We began with a 121-residue nanobody set against a SLAP domain-containing protein from Fictibacillus.

The target sequence, possibly a single domain of that protein, was: MQRLMFEQKWDQTISEQDRALITNLFEQSKHEEGAPVKFTFVRSALNHKGDLLVMCLLHHFGGETLTFSEQELTYYEKGSAVAQSVFTITHTALPPHTSMPWTFIFPKQTVMKQPTLAHGELRL

The starting nanobody was: QVQLVESGGGLVQAGGSLRLSCAASGRTFSIHISGWFRQAPGKEREFVAVVYPSFLIIDYAHSVKGRFTISRDNAKNTVYLQMNSLKPEDTAVYYCAVSTSLTYTANFDYWGQGTQVTVSS

Modelled complex:
């Protein structure tokens, strides 16, 4: 019984268009594929400092509250590693069986290749 | 075509609070990034706060972090700046700005006329 949750501060701020996009992606990707955590790509961009922003749906399929502590993630485009960094999520715990939109920020110095900003993939 | 109107400025004592509003009209569905900037007399305009709902990002200038909060109400097409613990150095004209680009840049497409905030000691 996977649920889609938005962090409270974003519930009033996300556009109707983005809410629909995220909801459709959730419905198509909400089933477990062997791992207790899965990432579904939404979009990416560079900010003015050259940091890489990767927005995804973070799927938690487990029965315990999930937090990230010093978790290494690698971002790929077309099978090639583009960026790799370590992330800690301490202010938002993910309830059991819950998916949530999240943006991972890869600092410029952790970006190993020029991103195409097309479709990409986050891996543990 | 997007029009922006700021309100909520005024005179306030140091340590006080103000809430600025920026109402958007026109093609508001195309707004992706909203922000606040300020300009004090004799100084360059500086960044204050930004909200990027499409990337779940809120960011602040270091000088206001922990005191100011940006928020956005899509139903009202309005972005807010809650300013707490105001200091005389916060005195400035505050400008609302928006971008219709999904690509994050420092370039904002539409600007309001500004609202004066004066913080007395």
């Amino acid at each position: 019984m996977q649920r889609l949750m938005f962090e409270q501060k974003w519930d009033q701020t996300i556009s109707e268009q983005d809410r629909a996009l995220i909801t459709n992606l959730f419905e198509q990707s909400k089933h477990e594929e062997g791992a207790p955590v899965k990432f579904t790509f939404v979009r990416s961009a560079l900010n003015h400092k050259g940091d890489l922003l990767v927005m995804c749906l973070l799927h938690h399929f487990g029965g315990e509250t999930l937090t990230f502590s010093e978790q290494e993630l690698t971002y790929y485009e077309k099978g090639s590693a583009v960026a790799q960094s370590v992330f800690t999520i301490t202010h938002t715990a993910l309830p059991p069986h819950t998916s949530m939109p999240w943006t991972f920020i890869f600092p410029k110095q952790t970006v190993m290749k020029q991103p195409t900003l097309a479709h990409g993939e986050l891996r543990l | 075509q997007v029009q922006l109107v700021e309100s909520g400025g005024g005179l306030v004592q140091a340590g006080g609070s103000l809430r600025l509003s920026c109402a958007a009209s026109g093609r508001t569905f195309s707004i992706h990034i909203s922000g606040w900037f300020r300009q004090a007399p004799g100084k360059e305009r500086e960044f204050v706060a930004v909200v990027y709902p499409s990337f779940l990002i809120i960011d602040y200038a270091h000088s206001v972090k922990g005191r100011f909060t940006i928020s956005r109400d899509n139903a009202k097409n309005t972005v807010y700046l809650q300013m707490n613990s105001l200091k005389p150095e916060d005195t400035a004209v505050y400008y609302c700005a928006v971008s219709t680009s999904l690509t994050y840049t420092a370039n904002f497409d539409y600007w309001g006329q500004g609202t004066q905030v004066t913080v007395s000691s």

Residues are numbered sequentially along each chain, without an antibody numbering scheme. All the structures and binding outcomes here came from computation, and none was measured.

The nanobody sat on the target mainly through its CDR2 loop. Its Phe55 lay against the target's strands at Arg43, Ser44, Ala45, Leu53, Met55 and Thr103, with Ile57 alongside on the target's Thr103 and Ile105. The binder's Val51, Leu56 and Ile58 gathered around Trp10 in a target helix, while its Pro53 and framework Asn74 met Thr13. Binder Ser54 hydrogen-bonded to the target's Asp18 and, through backbone, to Arg43.

## Round 1: position 58

Owing to the edit Ile58 to Met, in CDR2, the complex was predicted to strengthen greatly. Both side chains packed against the target's Trp10. The new contact appeared elsewhere, as a hydrogen bond from the binder's Tyr52 to the target's His48. Methionine is unbranched and flexible, so it may have let the loop settle better while keeping a nonpolar surface against the tryptophan. We carried Met58 forward.

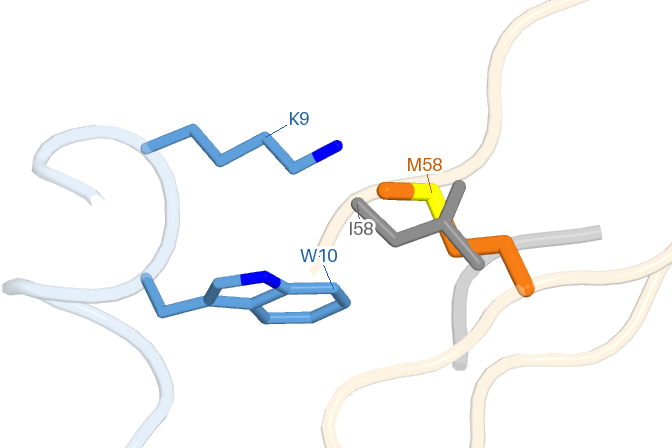
Ile58 to Met beside target Lys9 and Trp10, with the old side chain gray, the new one orange and the target's residues blue. Here and below, any dashes link polar atoms that lie close in one sampled model; the description keeps to bonds found in a majority of the models.

## Round 2: position 52

Tyr52 to Phe in the binder was expected to lower affinity for the target. This CDR2 tyrosine had rested on the target's Asn47 and Leu53 and bonded to His48. Phenylalanine, lacking the hydroxyl, lost those contacts and only grazed Trp10. Binder Met58 picked up the target's Lys9, but binder Phe47 left His48, Ile57 left Ile105, and Asp59 lost its salt bridge to Lys49. The hydroxyl seemed to hold this side of the interface in place, and we kept tyrosine.

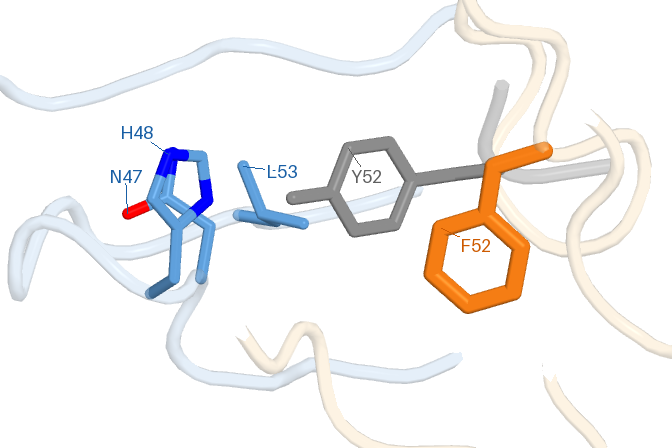
Tyr52 to Phe, with target Asn47, His48 and Leu53.

## Round 3: position 52

Next came Tyr52 to Arg, and against the best design so far, this variant was predicted to bind far more weakly. No reliable pose emerged, so we could not say where the arginine went. It can donate hydrogen bonds, but it replaces a rigid aromatic ring with a flexible, charged chain, plausibly a poor match for the target's Leu53 and His48. Tyrosine stayed.

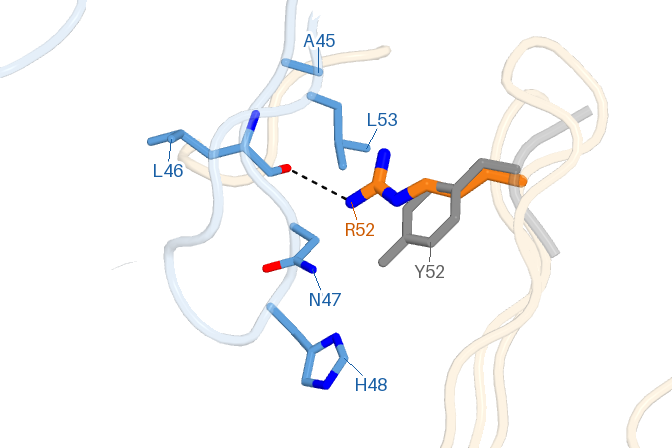
Tyr52 to Arg, with target Ala45, Leu46, Asn47, His48 and Leu53.

## Round 4: position 52

With Tyr52 to Lys, the modelled complex weakened sharply. Again its arrangement was too uncertain to read contacts from. Lysine shares arginine's positive charge, which might be unwelcome near the target's Lys49, and it has no ring to lay against Asn47 and Leu53. We dropped the edit.

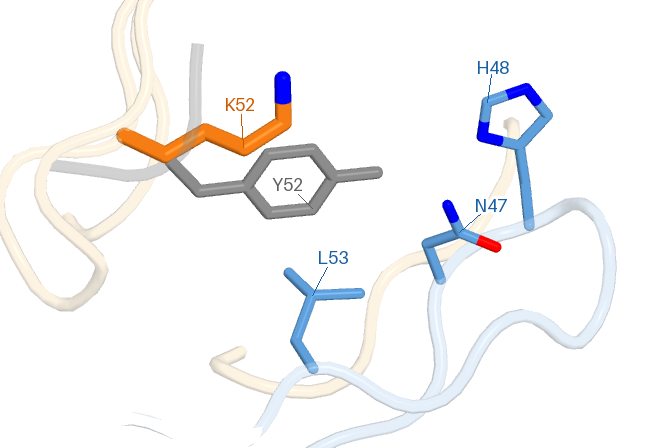
Tyr52 to Lys, with target Asn47, His48 and Leu53.

## Round 5: position 55

Phe55 to Ser in the binder's CDR2 was expected to lower affinity drastically. The phenylalanine had covered a broad patch of the target's strands, including Ala45, Leu53 and Met55, and made a backbone hydrogen bond to target Thr103. The serine variant could not be placed with confidence. A small polar side chain would leave that largely nonpolar patch uncovered, suggesting that the ring was an anchor. Phe55 remained.

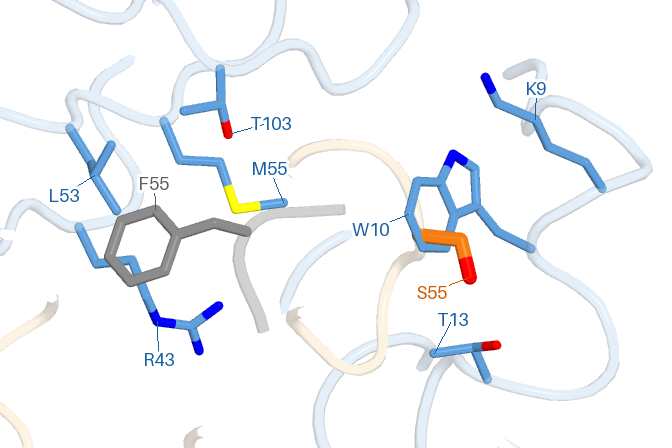
Phe55 to Ser, laid onto the earlier design's pose, with target Lys9, Trp10, Thr13, Arg43, Leu53, Met55 and Thr103.

## Round 6: position 51

Then we had Val51 to Ala, also in CDR2, and beside the best design so far it was predicted to bind more weakly. Valine had only brushed the target's Trp10, and alanine made no lasting contact. The binder's framework also lost backbone hydrogen bonds, from Arg72 to target Thr13 and from Asn74 to target Gln12. Valine's bulk probably supported the nanobody's own shape here, and we retained it.

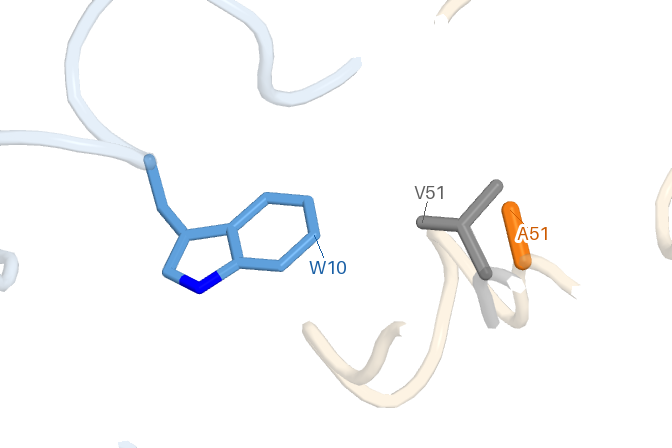
Val51 to Ala, with target Trp10.

## Round 7: position 52

As a result of Tyr52 to Thr, the complex was predicted to weaken. Threonine held no steady contact with the target, where tyrosine had reached Asn47, His48 and Leu53. So phenylalanine had offered a ring without a hydroxyl, threonine a hydroxyl without the reach, and neither charged residue had substituted. The site appeared to need ring and hydroxyl together, and Tyr52 stayed.

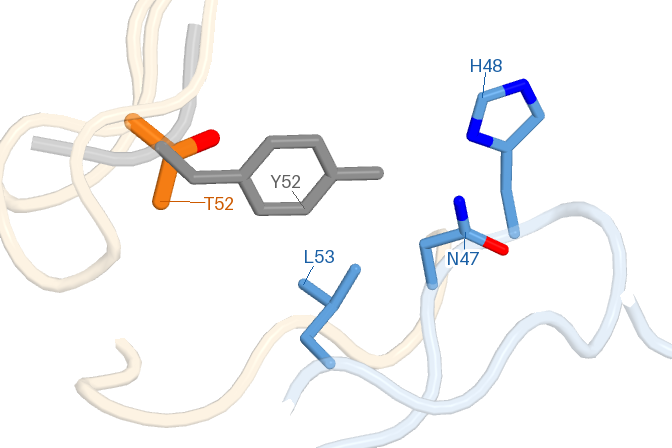
Tyr52 to Thr, with target Asn47, His48 and Leu53.

## Round 8: position 56

Leu56 to Ile in the binder was expected to cut affinity severely. This CDR2 leucine had nestled among the target's Trp10, Ile14, Met55 and Pro101, while the isoleucine variant gave no trustworthy pose. The two residues are equally large and similarly nonpolar, but isoleucine branches closer to the backbone. We inferred that shape mattered, either to the pocket or to the loop, and kept leucine.

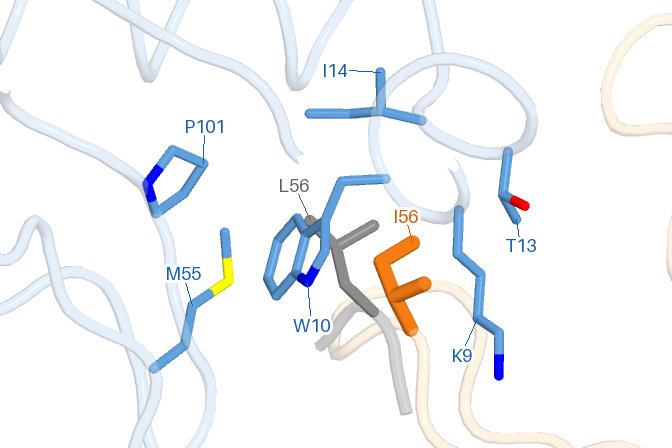
Leu56 to Ile, with target Lys9, Trp10, Thr13, Ile14, Met55 and Pro101.

## Round 9: position 104

In CDR3, the Tyr104 to Met variant was predicted to bind about as well as the best design so far. Tyrosine had been in marginal contact with the target's Leu46. Methionine packed against His48, and its backbone hydrogen-bonded to the backbone of Leu46. These added contacts did not explain the unchanged outcome, and the edit was not taken forward.

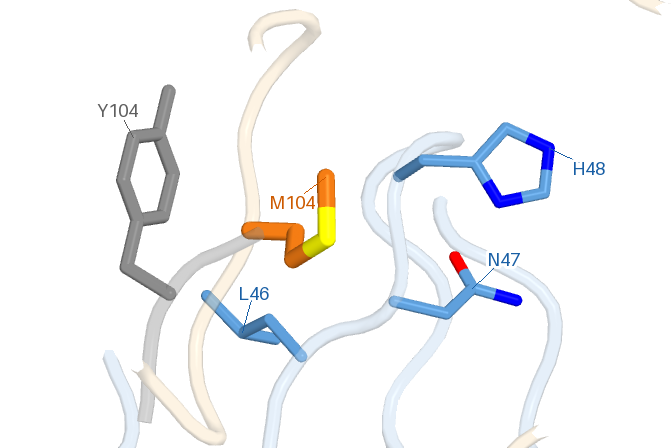
Tyr104 to Met, with target Leu46, Asn47 and His48.

## Round 10: position 50

Owing to Val50 to Arg, at the start of CDR2, the computed complex became much weaker. Valine had just skimmed the target's His48, and with arginine there was no dependable pose. A long, charged side chain may have crowded the area where the binder's Tyr52 and Phe47 met that histidine. We stayed with valine.

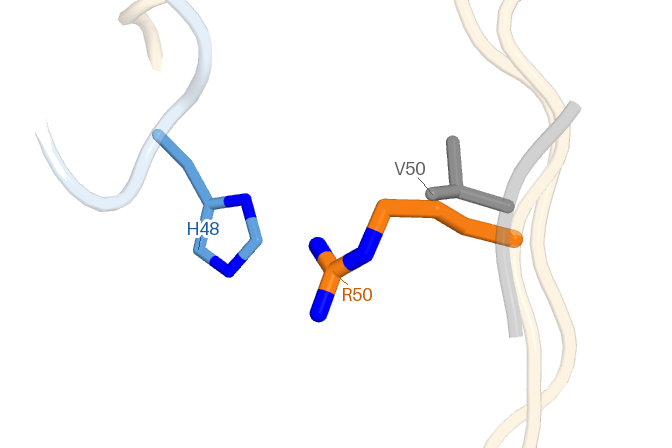
Val50 to Arg, with target His48.

## Round 11: position 103

Thr103 to Gly in the binder's CDR3 was expected to leave affinity about the same. Threonine had lightly touched the target's Ala45, Leu46 and Leu117, and glycine kept only a faint contact with Leu46. There was apparently little to lose by removing the side chain, but with no gain we kept threonine.

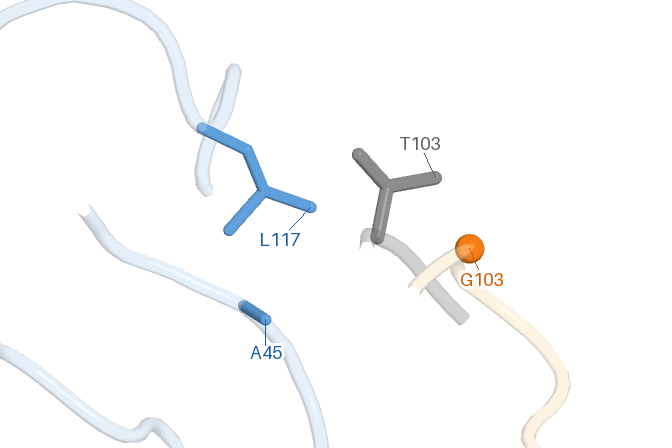
Binder Thr103 to Gly, with target Ala45 and Leu117.

## Round 12: position 56

The Leu56 to His variant, compared with the best design so far, was predicted to bind more weakly. Histidine still reached the target's Trp10 and Ile14, but no longer Met55 or Pro101. Its binder neighbors let go too: Pro53 of Thr13, Met58 of Trp10, and Ser54 of its bond to Asp18. Taken with isoleucine, this suggested that the pocket preferred both leucine's shape and its nonpolar character. Leucine stayed.

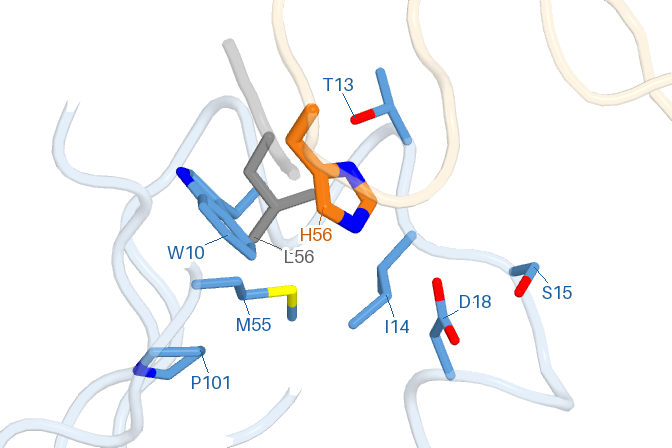
Leu56 to His, with target Trp10, Thr13, Ile14, Ser15, Asp18, Met55 and Pro101.

## Round 13: position 53

Following Pro53 to Ile, in CDR2, the complex was predicted to strengthen substantially. Proline had packed on the target's Thr13, which isoleucine hardly reached, and binder Leu56 lost target Pro101. The gains lay elsewhere. The binder's Asp59 now packed against and hydrogen-bonded to His48, and its Arg72 bonded to the backbone of Thr13. Proline restricts the backbone, so replacing it may have let the loop seat differently. Ile53 joined Met58 in the best design so far.

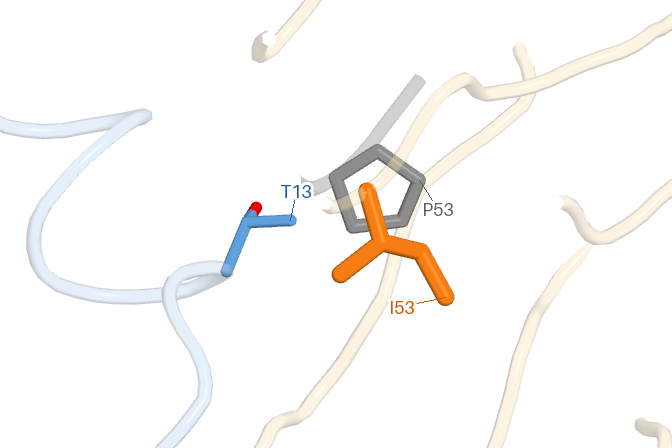
Pro53 to Ile, with target Thr13.

## Round 14: position 103

Thr103 to Gly, tried in this updated binder, was expected to leave affinity essentially intact. By now the threonine packed on the target's Leu46 and hydrogen-bonded to its backbone, whereas glycine merely brushed Ala45 and Leu46. The lost bond had no evident cost, perhaps because water could satisfy the same groups. Threonine was retained.

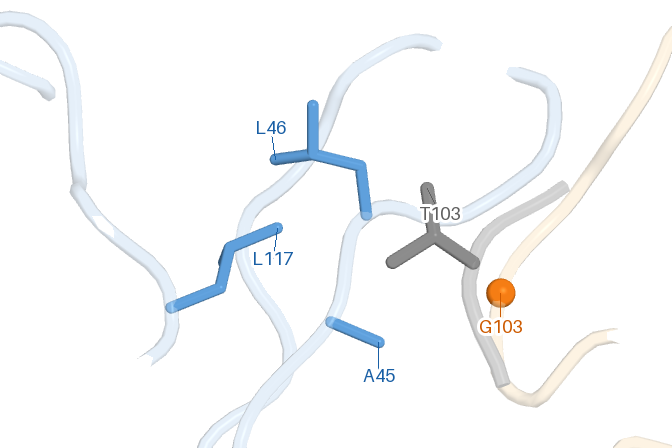
Binder Thr103 to Gly, with target Ala45, Leu46 and Leu117.

## Round 15: position 29

Over in CDR1, the Phe29 to Ser variant and the best design so far were predicted to bind about equally. Phenylalanine had leaned on Gln17 in a target helix, and serine scarcely touched it. A ring against this polar side chain seemed to contribute little, unlike the binder's Phe55 on its nonpolar patch. We left Phe29 in place.

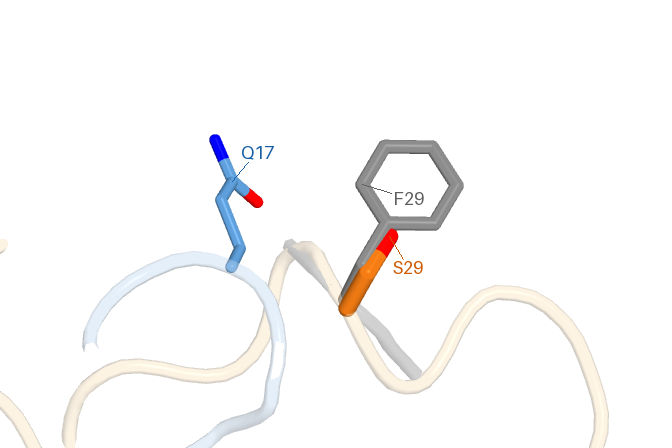
Phe29 to Ser, with target Gln17.

## Round 16: position 102

Owing to Leu102 to Tyr, in CDR3, the modelled complex strengthened. Leucine had packed against the target's Arg43, and tyrosine kept that packing while adding a hydrogen bond to it. Binder Tyr52 also gained packing on His48. Tyrosine probably suited arginine because its ring can lie along the side chain while its hydroxyl accepts a bond from the charged tip. We carried Tyr102 forward.

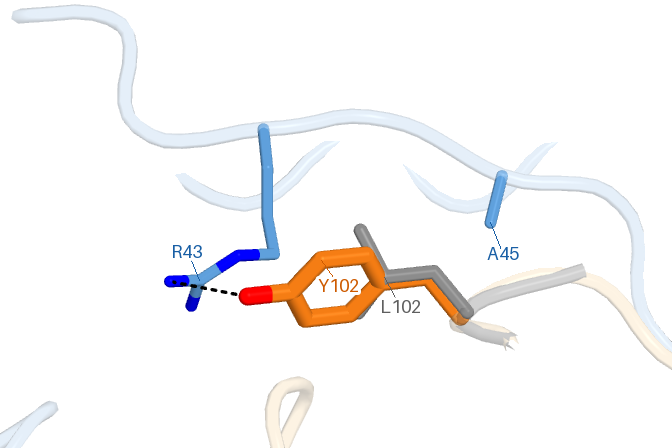
Leu102 to Tyr, with target Arg43 and Ala45.

## Round 17: position 103

Thr103 to Ser in the binder was expected to leave affinity much as it was. Both residues packed on the target's Leu46 and hydrogen-bonded to its backbone. Serine preserved the hydroxyl, though the glycine results suggested that even this was dispensable. We kept threonine.

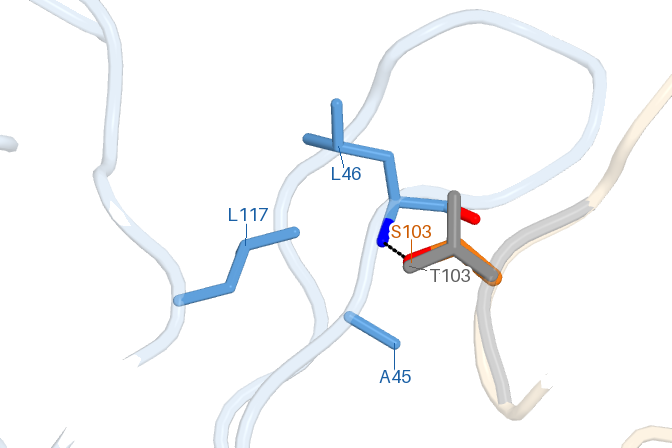
Binder Thr103 to Ser, with target Ala45, Leu46 and Leu117.

## The design and its target

The best design overall combined Ile58 to Met, Pro53 to Ile and Leu102 to Tyr. It had a confidently modelled interface and was predicted to bind far better than the start.

Its sequence was: QVQLVESGGGLVQAGGSLRLSCAASGRTFSIHISGWFRQAPGKEREFVAVVYISFLIMDYAHSVKGRFTISRDNAKNTVYLQMNSLKPEDTAVYYCAVSTSYTYTANFDYWGQGTQVTVSS

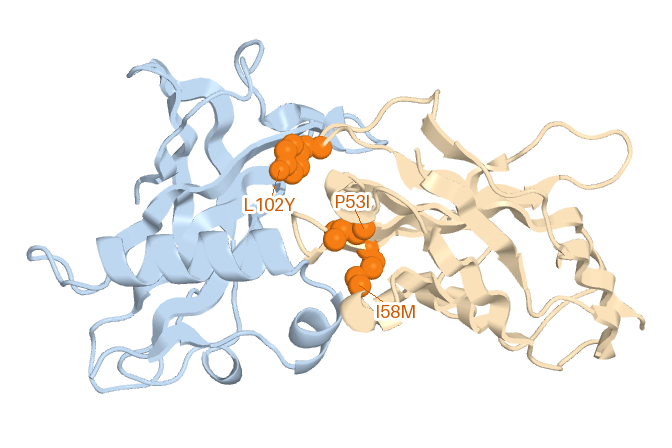
The whole final complex, with the target pale blue, the binder pale orange and the side chains that differ from the start as orange spheres.

So what did this target want? The predictions favored a CDR2 core with the large nonpolar ring of Phe55 on the target's strands, leucine at 56 against Trp10, and tyrosine at 52 reaching His48. Around that core, binder Ser54 bonded to Asp18, Asp59 engaged His48 and Lys49, and framework Arg72 and Asn74 held the target's backbone from Gln12 to Ile14, though these residues were never edited.

The predictions also favored methionine at binder position 58 and isoleucine at 53. Neither was among the main final contacts, so they probably acted by positioning their neighbors. In CDR3, tyrosine at 102 suited the target's Arg43, while binder positions 103 and 104, like 29 in CDR1, tolerated the edits tried.

The predictions argued against arginine at binder position 50, positive charge at 52, and shrinking Val51 or Phe55. Even seemingly conservative swaps were disfavored in the core, where phenylalanine could not stand in for Tyr52, nor isoleucine for Leu56.